The target is a JAB domain-containing protein from Bacteroidota.

Target sequence: MKLRNEEIGLFLEISDDLLRTIRESGLLHYPKEFGGILIGNYSTDKKIVNVIDTLLPTSYKSSKFSFERGSEGLKEQLETLFNGAPSLIYVGEWHTHPDAQPLPSGTDIMGLTGIAKHRDVNITSPILLIVGLTPASMELGFYVYFKDKIYRYETY

Starting binder sequence: MSLLDIADKIAAKKKSPSSLDELIDLAKKLLDESSDGLSPEEREREFQLLVQLVYIIFFSKFFN

The predicted pose of the binder on its target:
């Protein structure tokens, strides 16, 4: 699957196999929210994010309307992936909205807009994937905070 | 001091309300104090990993 936001010139790529894994992981927790972190890489110019894998939390709290994760075990796994060949890095977060549209909540927006403007141009803002999930369907919303605004990637 | 040790210090600071920018600034300070002998390229690579560790801590919603 390939997506873009034309206004800001950013692109996102994610495999159908990974989307299937995300759907299956979310369904195991349905009708509660569930999620994890996204792993991948960027193009040299940072305009393309390649979403390659997910890591799932071992510590979390969830309900039909909320999801909170810990960082336990994730730091060590991320260090391992970073030092691998090829190197893979943290590129974002995902979680499900059971029986709801793939739209960010107020809490999701606060989390994403908590990213301050970085003084270092090599620091890239993470993406947020919201998965609108039922047993029969999966709808996707990919978001990024860029230049003080939240933008959505669209299929093209 | 390892990058994981730096990340643990940042996680301890998260007990207080902190912006991502404050956590990144703390990460830069701690890396500079522990990066003696690193080339500029090595330091930049270590900083890239450290920023990722800060991100996963910042988006954590559990107390450490």
């Amino acid at each position: 699957m390939k997506l873009r936001n034309e206004e800001i010139g950013l692109f996102l790529e994610i495999s159908d196999d990974l989307l299937r894994t995300i759907r299956e992981s979310g369904l195991l927790h349905y009708p509660k929210e569930f999620g994890g972190i996204l792993i991948g890489n960027y193009s040299t110019d940072k305009k393309i994010v390649n979403v390659i894998d997910t890591l799932l939390p071992t510590s979390y709290k969830s309900s039909k309307f909320s999801f909170e994760r810990g960082s336990e075990g994730l730091k060590e796994q991320l260090e391992t992936l970073f030092n691998g060949a090829p190197s893979l890095i943290y590129v974002g977060e995902w979680h499900t909205h059971p029986d709801a549209q793939p739209l960010p909540s107020g809490t999701d927006i606060m989390g994403l807009t908590g990213i301050a403007k970085h003084r270092d141009v090599n620091i890239t803002s993470p993406i947020l994937l919201i998965v609108g999930l039922t047993p029969a369907s999966m709808e996707l919303g990919f978001y990024v905070y860029f230049k003080d605004k939240i933008y959505r990637y669209e299929t093209y | 001091m390892s990058l994981l040790d730096i990340a643990d210090k940042i996680a301890a600071k998260k007990k207080s309300p902190s912006s991502l920018d404050e956590l990144i600034d703390l990460a830069k300070k701690l890396l500079d104090e522990s990066s003696d002998g690193l080339s500029p390229e090595e330091r930049e690579r270590e900083f890239q990993l450290l920023v990722q560790l800060v991100y996963i801590i910042f988006f954590s919603k559990f107390f450490n």

All structures and binding outcomes here come from computed predictions of the interface, and none from measurement.

## Variant 1: positions 28, 44 and 52

By the model's reckoning, the variant carrying K28→V, E44→Y and Q52→F is a far weaker binder than the starting design, which remains the working design. No reliable pose emerges. Originally, K28 in the binder's second helix lies near the like-charged target R119. In the third helix, E44 hydrogen-bonds to target N122, while Q52 rests on target I89 and Y90 and bonds to the Y90 backbone. Phenylalanine cannot make that bond, which may contribute to the loss.

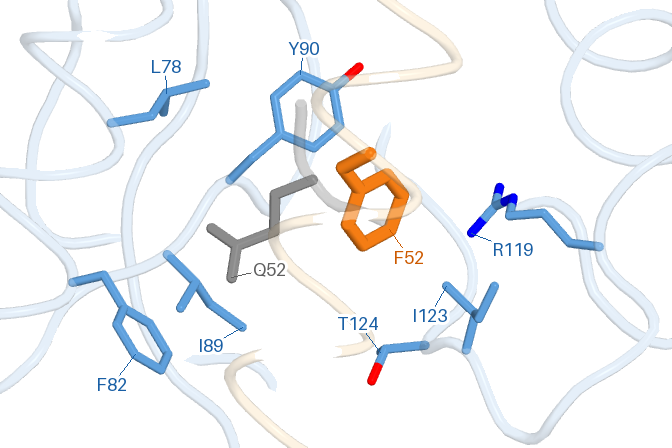
Q52→F near target I89 and Y90, with the old side chain in gray, the new one in orange and target residues in blue. Each close-up shows one of several predicted models, with close polar atoms joined by dashes; a bond that most other predictions lack is treated as absent in the text.

## Variant 2: positions 45, 49 and 58

Following R45→Q, L49→F and F58→Y, all in the third helix, the target is predicted to be bound less well than by the working design. R45 lies against target F82 and hydrogen-bonds to its backbone, whereas the shorter glutamine only grazes it. F49 adds target L78 to the leucine's contacts with E79 and F82, but Y58 loses the contact with target G114. The pose also shifts, so blame is hard to assign.

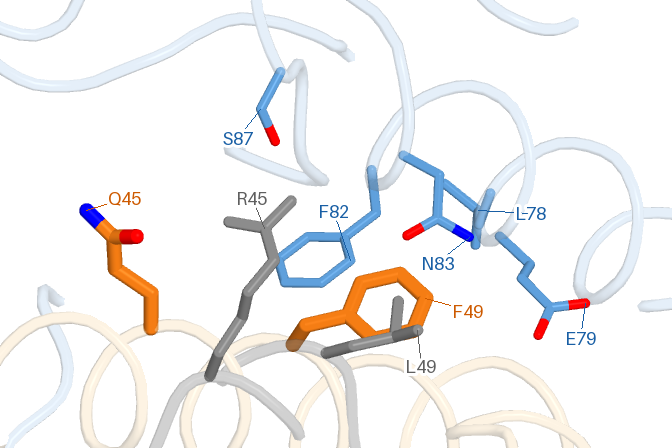
L49→F and R45→Q beside target L78, E79 and F82.

## Variant 3: positions 49 and 58

Given L49→V and F58→M, the variant is expected to fall far short of the working design in binding the target, and it cannot be placed with confidence. The shorter valine may fail to reach target E79 and F82, and methionine removes the flat ring that covers target G114. Either change could be responsible.

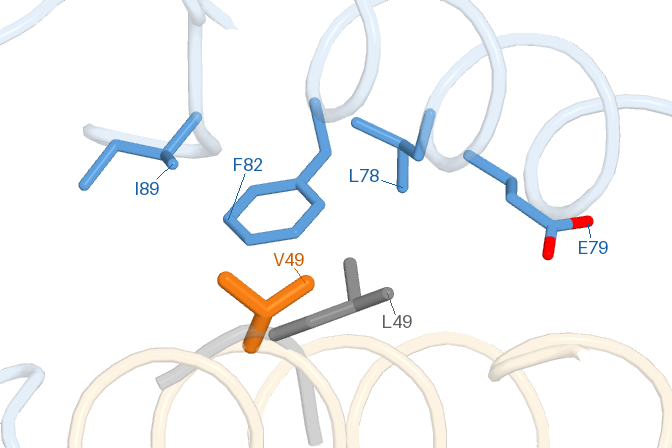
L49→V among target L78, E79, F82 and I89.

## Variant 4: positions 7 and 24

Together, A7→P and I24→L probably make little difference to binding, and they are not retained. In the first helix, proline presses on target K75, which alanine only brushes, but binder L4 loses target K75 and E79. In the second helix, L24 gives up the isoleucine's contact with target H118 and scarcely reaches target I123. R45 gains a hydrogen bond to target N83, so gains and losses may cancel.

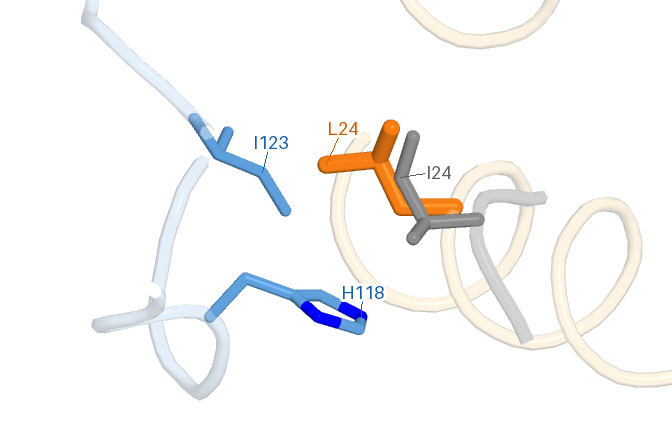
I24→L with target H118 and I123.

## Variant 5: positions 47 and 51

The model rates the variant with F47→W and V51→T a stronger binder than the working design, and it takes over that role. Both original third-helix residues lean on target I123, yet neither replacement keeps a stable contact with the target. R45 gains a hydrogen bond to target N83, while binder K61 loses its contacts with target E68 and R69. These changes do not readily explain the improvement.

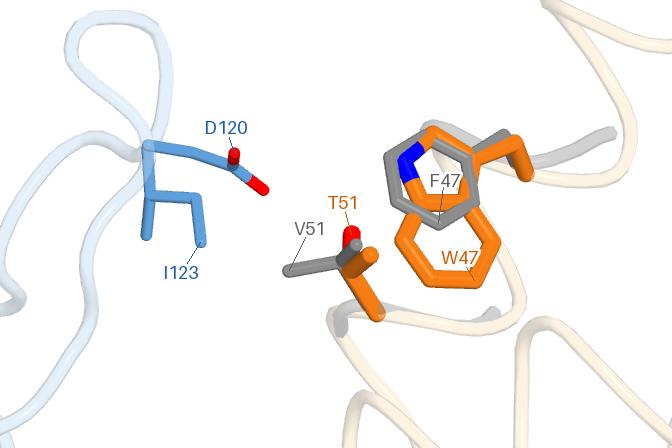
V51→T and F47→W near target D120 and I123.

## Variant 6: positions 55 and 60

With Y55→F and S60→R, the target is predicted to be bound about as well as by the working design, which is kept. Y55, in the third helix, contacts target Y90, I123 and P126. Phenylalanine keeps the first two and trades P126 for I115 and V121, suggesting that the ring can serve here without a hydroxyl. In the loop beyond the helix, R60 replaces the serine's contact with target G70 with hydrogen bonds to the target R69 backbone.

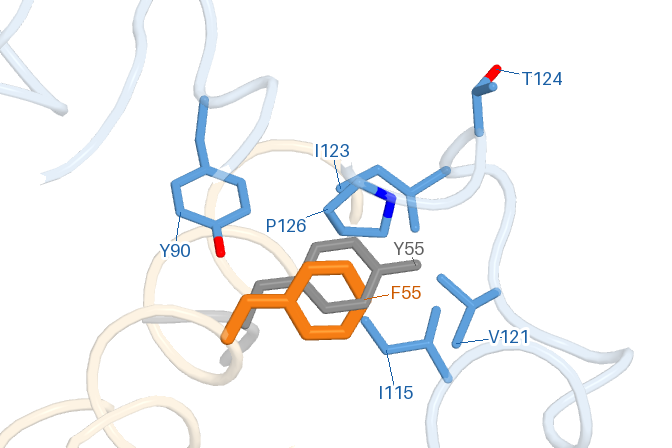
Y55→F among target Y90, I115, V121, I123 and P126.

## Variant 7: positions 8, 52 and 56

Given D8→H, Q52→E and I56→V, the variant is expected to bind far less well than the working design, and no credible pose is found. D8, in the first helix, had formed a salt bridge with target K75. I56, in the third, fills a largely hydrophobic site involving target I37, L74, L78 and Y90, where valine may leave a gap. Glutamate at 52 lacks the amide that can donate a hydrogen bond to the target Y90 backbone. All three are plausible costs.

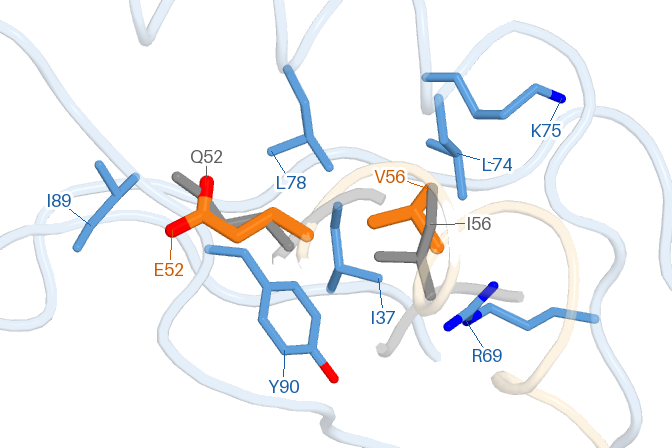
I56→V and Q52→E, laid onto the earlier design's pose, with target I37, L74, L78, I89 and Y90.

## Variant 8: positions 45, 58 and 60

The combination of R45→W, F58→D and S60→Q probably impairs binding severely, and its pose is uncertain. Tryptophan is unlikely to reproduce the arginine's hydrogen bonds to target N83 and the F82 backbone. Aspartate puts a charge where a ring lay against target G114, and glutamine adds bulk beside target G70. Their separate effects are unknown.

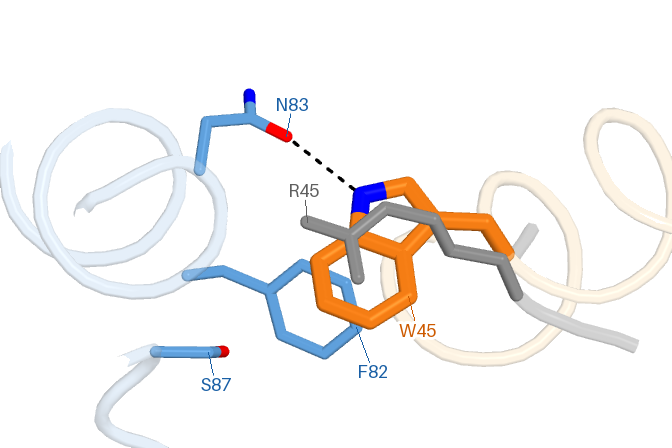
R45→W beside target F82, N83 and S87.

## Variant 9: positions 4, 24 and 57

As modelled, the variant with L4→F, I24→R and I57→T is a weaker binder than the working design. F4 touches the same target residues as leucine (K75, E76 and E79), R24 gains target H118, and T57 remains at the fringe of target S71. The cost may lie elsewhere, since binder L20, L53 and Y55 lose their hydrophobic contacts with target I115, L78 and Y90, respectively.

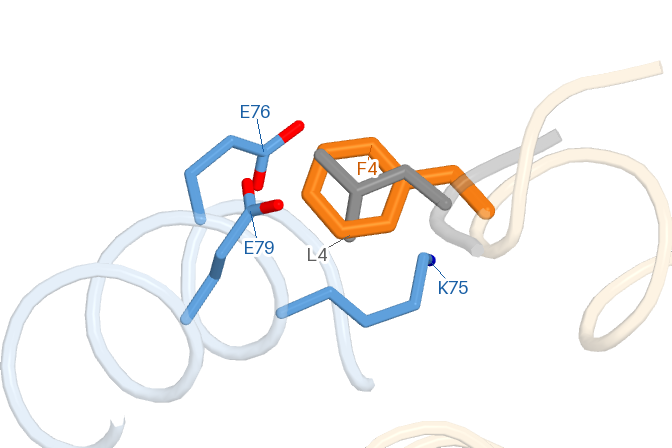
L4→F against target K75, E76 and E79.

## Variant 10: positions 48 and 62

Following Q48→D and F62→D, the target is predicted to be bound better, and both substitutions enter the working design. In the third helix, D48 keeps the glutamine's contact with target F82 and adds a hydrogen bond to target N122. In the terminal loop, D62 relinquishes the phenylalanine's contact with target G111. Binder W47 now bonds to the target D120 backbone, and I24 and T51 reach target V121. A closer fit along this target segment may outweigh the losses, which include the salt bridge from binder D8 to target K75.

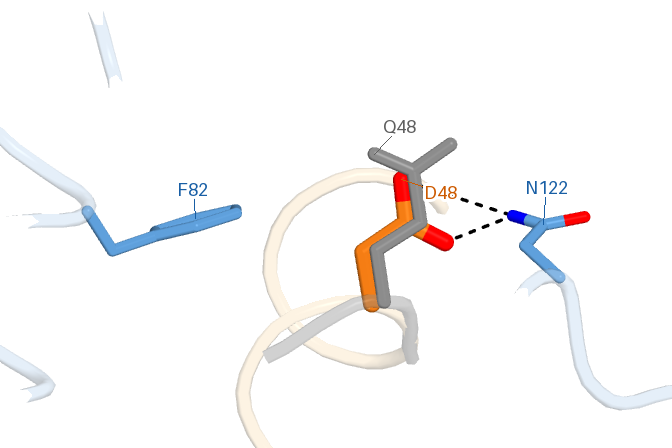
Q48→D with target F82 and N122.

## Variant 11: positions 45 and 55

Given R45→K and Y55→A, the variant is expected to fall short of the working design in binding the target. Lysine still lies on target F82 but loses the hydrogen bond to its backbone. Y55 spans target Y90, I115, V121, I123 and P126, and alanine retains only I115. Unlike the earlier phenylalanine, it leaves most of this hydrophobic surface uncovered, a likely part of the decline.

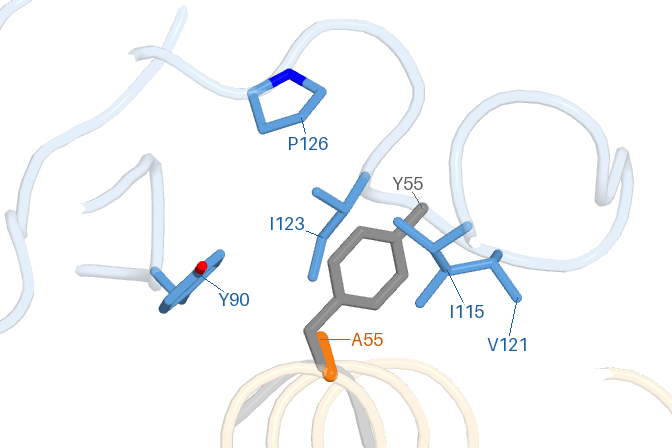
Y55→A facing target Y90, I115, V121, I123 and P126.

## Variant 12: positions 45 and 48

Pairing R45→E with D48→P probably impairs binding greatly. Glutamate cannot donate the arginine's hydrogen bond to the target F82 backbone, and it makes no lasting contact. Proline still touches F82 but loses the bond to target N122, and it may distort the third helix. The contact between binder W47 and target D120 also disappears.

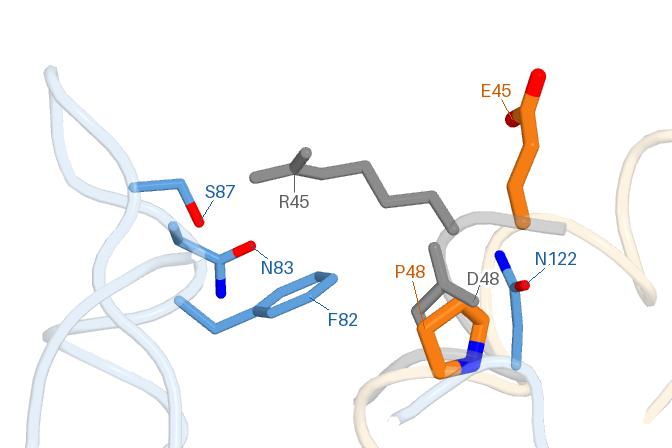
D48→P and R45→E near target F82, N83 and N122.

## Variant 13: positions 19 and 63

By the model's reckoning, S19→D with F63→D gives a weaker binder than the working design. Loop position 19 has no persistent target contact before or after. F63, near the binder's C-terminus, lies across target S59, Y60, K61, E68, R69 and G70, whereas aspartate makes only a salt bridge with target K61. That bridge and new hydrogen bonds from binder D62 to target S71 apparently fail to compensate for the lost packing.

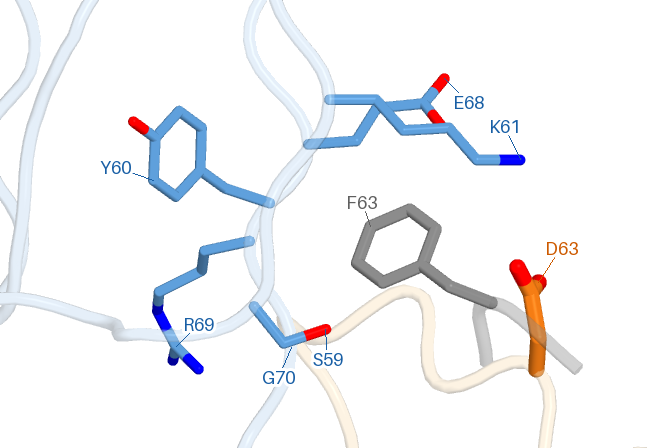
F63→D beside target S59, Y60, K61, E68, R69 and G70.

## Variant 14: positions 52 and 53

After Q52→E and L53→Y, the target is predicted to be bound far less well than by the working design, with no dependable pose. Tyrosine may crowd target K75, on which the third-helix leucine rests, and glutamate again removes the amide at the target Y90 backbone. Every variant replacing Q52 has fared this way, which implicates the glutamine, although it is never changed alone.

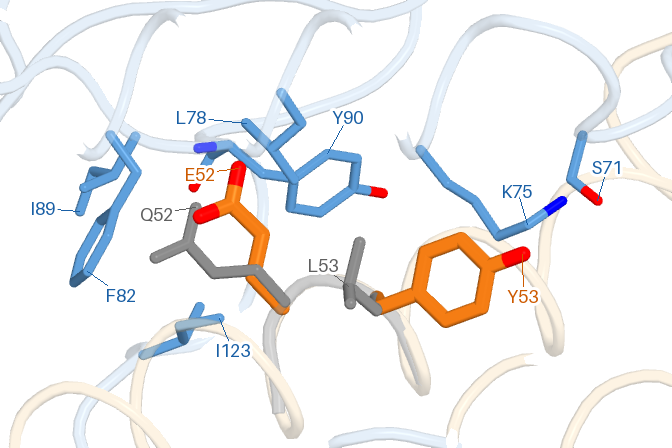
Q52→E and L53→Y, laid onto the earlier design's pose, with target K75, L78, I89 and Y90.

## Variant 15: positions 53, 59 and 61

Given L53→M, F59→M and K61→G, the variant is expected to surpass the working design in binding the target, and all three are carried forward. The methionines preserve their predecessors' contacts, M53 with target K75 and M59 with target E93, G111 and I115. G61 loses the contact with target E68 but keeps the backbone hydrogen bond to target R69. Binder A7, L20 and L49 gain target K75, H118 and L78, respectively, while a few other contacts lapse. Greater flexibility may let the binder settle more closely, but no single substitution can be credited.

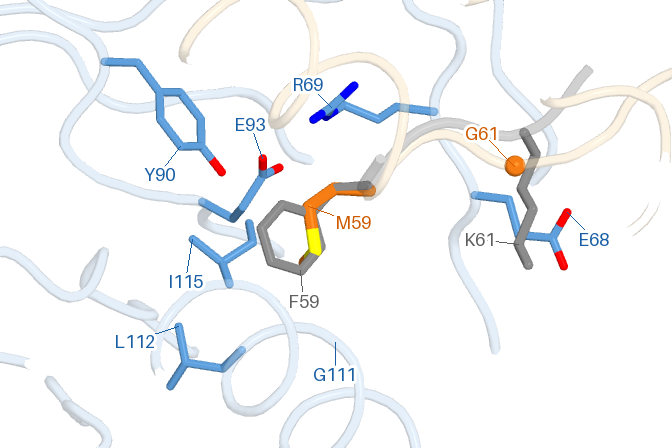
F59→M and K61→G with target E68, R69, E93, G111 and I115.

## Variant 16: positions 21 and 63

D21→H and F63→L probably leave binding about the same, and the working design is unchanged. In the second helix, histidine meets target H118 and hydrogen-bonds to it, but binder Y55 loses its own bond to that residue. L63 keeps all the phenylalanine's contacts except target G70. Set beside the aspartate result, this suggests that position 63 needs hydrophobic bulk but not necessarily a ring.

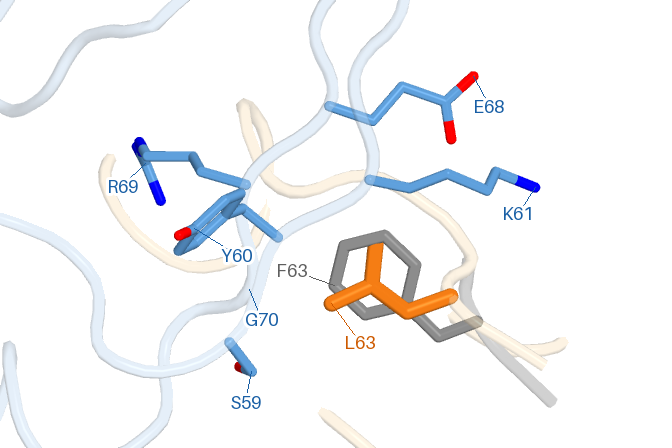
F63→L against target S59, Y60, K61, E68 and R69.

## Variant 17: positions 8, 24 and 55

The model judges the variant with D8→N, I24→M and Y55→A a weaker binder than the working design. Position 8 stays marginal to target K75, and M24 extends from target H118 to D120 and V121. Y55 here contacts target Y90, I115, H118 and R119, with a hydrogen bond to H118, and alanine again keeps only I115. The repeated decline supports a need for a large side chain at 55.

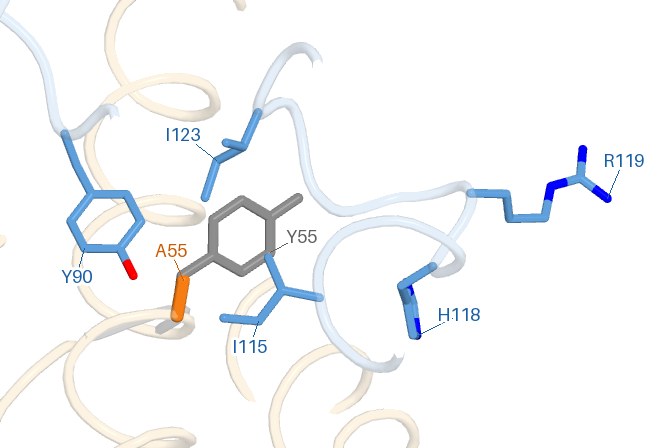
Y55→A facing target Y90, I115, H118 and R119.

## Variant 18: positions 8 and 45

Following D8→N and R45→K, the target is predicted to be bound less well than by the working design. Aspartate and asparagine alike only skim target K75. Lysine loses the hydrogen bond to the target F82 backbone and most of the packing, and binder Y55 loses its bond to target H118. Since lysine keeps the charge, the arginine's reach and flat guanidinium group may be what suit this site.

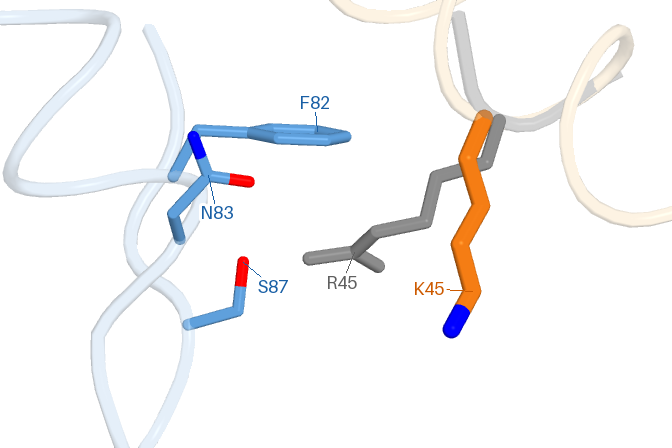
R45→K beside target F82, N83 and S87.

## What the target favors

The best design is variant 15, which carries F47→W, Q48→D, V51→T, L53→M, F59→M, K61→G and F62→D. Its interface is modelled with confidence, and it is predicted to bind far better than the starting design.

Final binder sequence: MSLLDIADKIAAKKKSPSSLDELIDLAKKLLDESSDGLSPEEREREWDLLTQMVYIIFMSGDFN

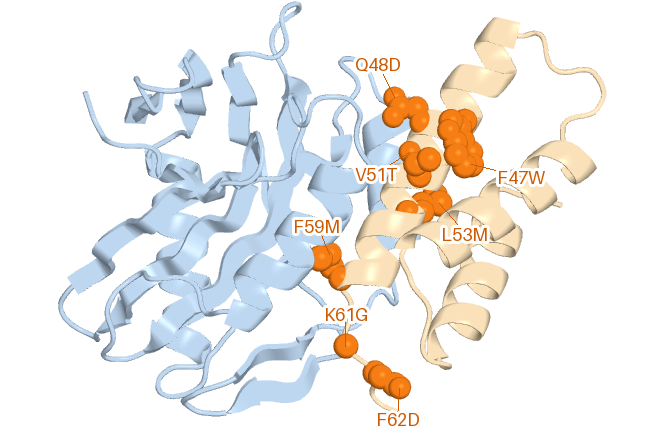
The final complex, with the target in pale blue, the binder in pale orange and side chains that differ from the start as orange spheres.

The predictions favor an interface carried by the binder's third helix and terminal loop, supported by L4 and A7 on target K75 and by L20 and I24 on target H118. Because substitutions always come in groups, each positional preference is an inference. Two polar anchors stand out, both bonding to target backbone: arginine at 45 with F82 and glutamine at 52 with Y90. Around them, the models favor leucine at 49 against target L78 and F82, isoleucine at 56 among target I37, L74, L78 and Y90, an aromatic ring at 55 against target Y90 and I115, and phenylalanine at 58 beside target G114 and I115.

Methionine suits positions 53 and 59, and glycine suffices at 61, where the backbone bonds to target R69. Position 63 accepts phenylalanine or leucine across the target strands bearing Y60 and R69. Tryptophan at 47 with threonine at 51, and aspartate at both 48 and 62, are favored as pairs, although only D48 appears among the final contacts.

The predictions argue against replacing R45 or Q52, even with close relatives, against shrinking 49, 55 or 56, and against acidic residues at 58 or 63 or proline at 48. A new salt bridge or hydrogen bond appears to be a poor exchange for broad hydrophobic packing.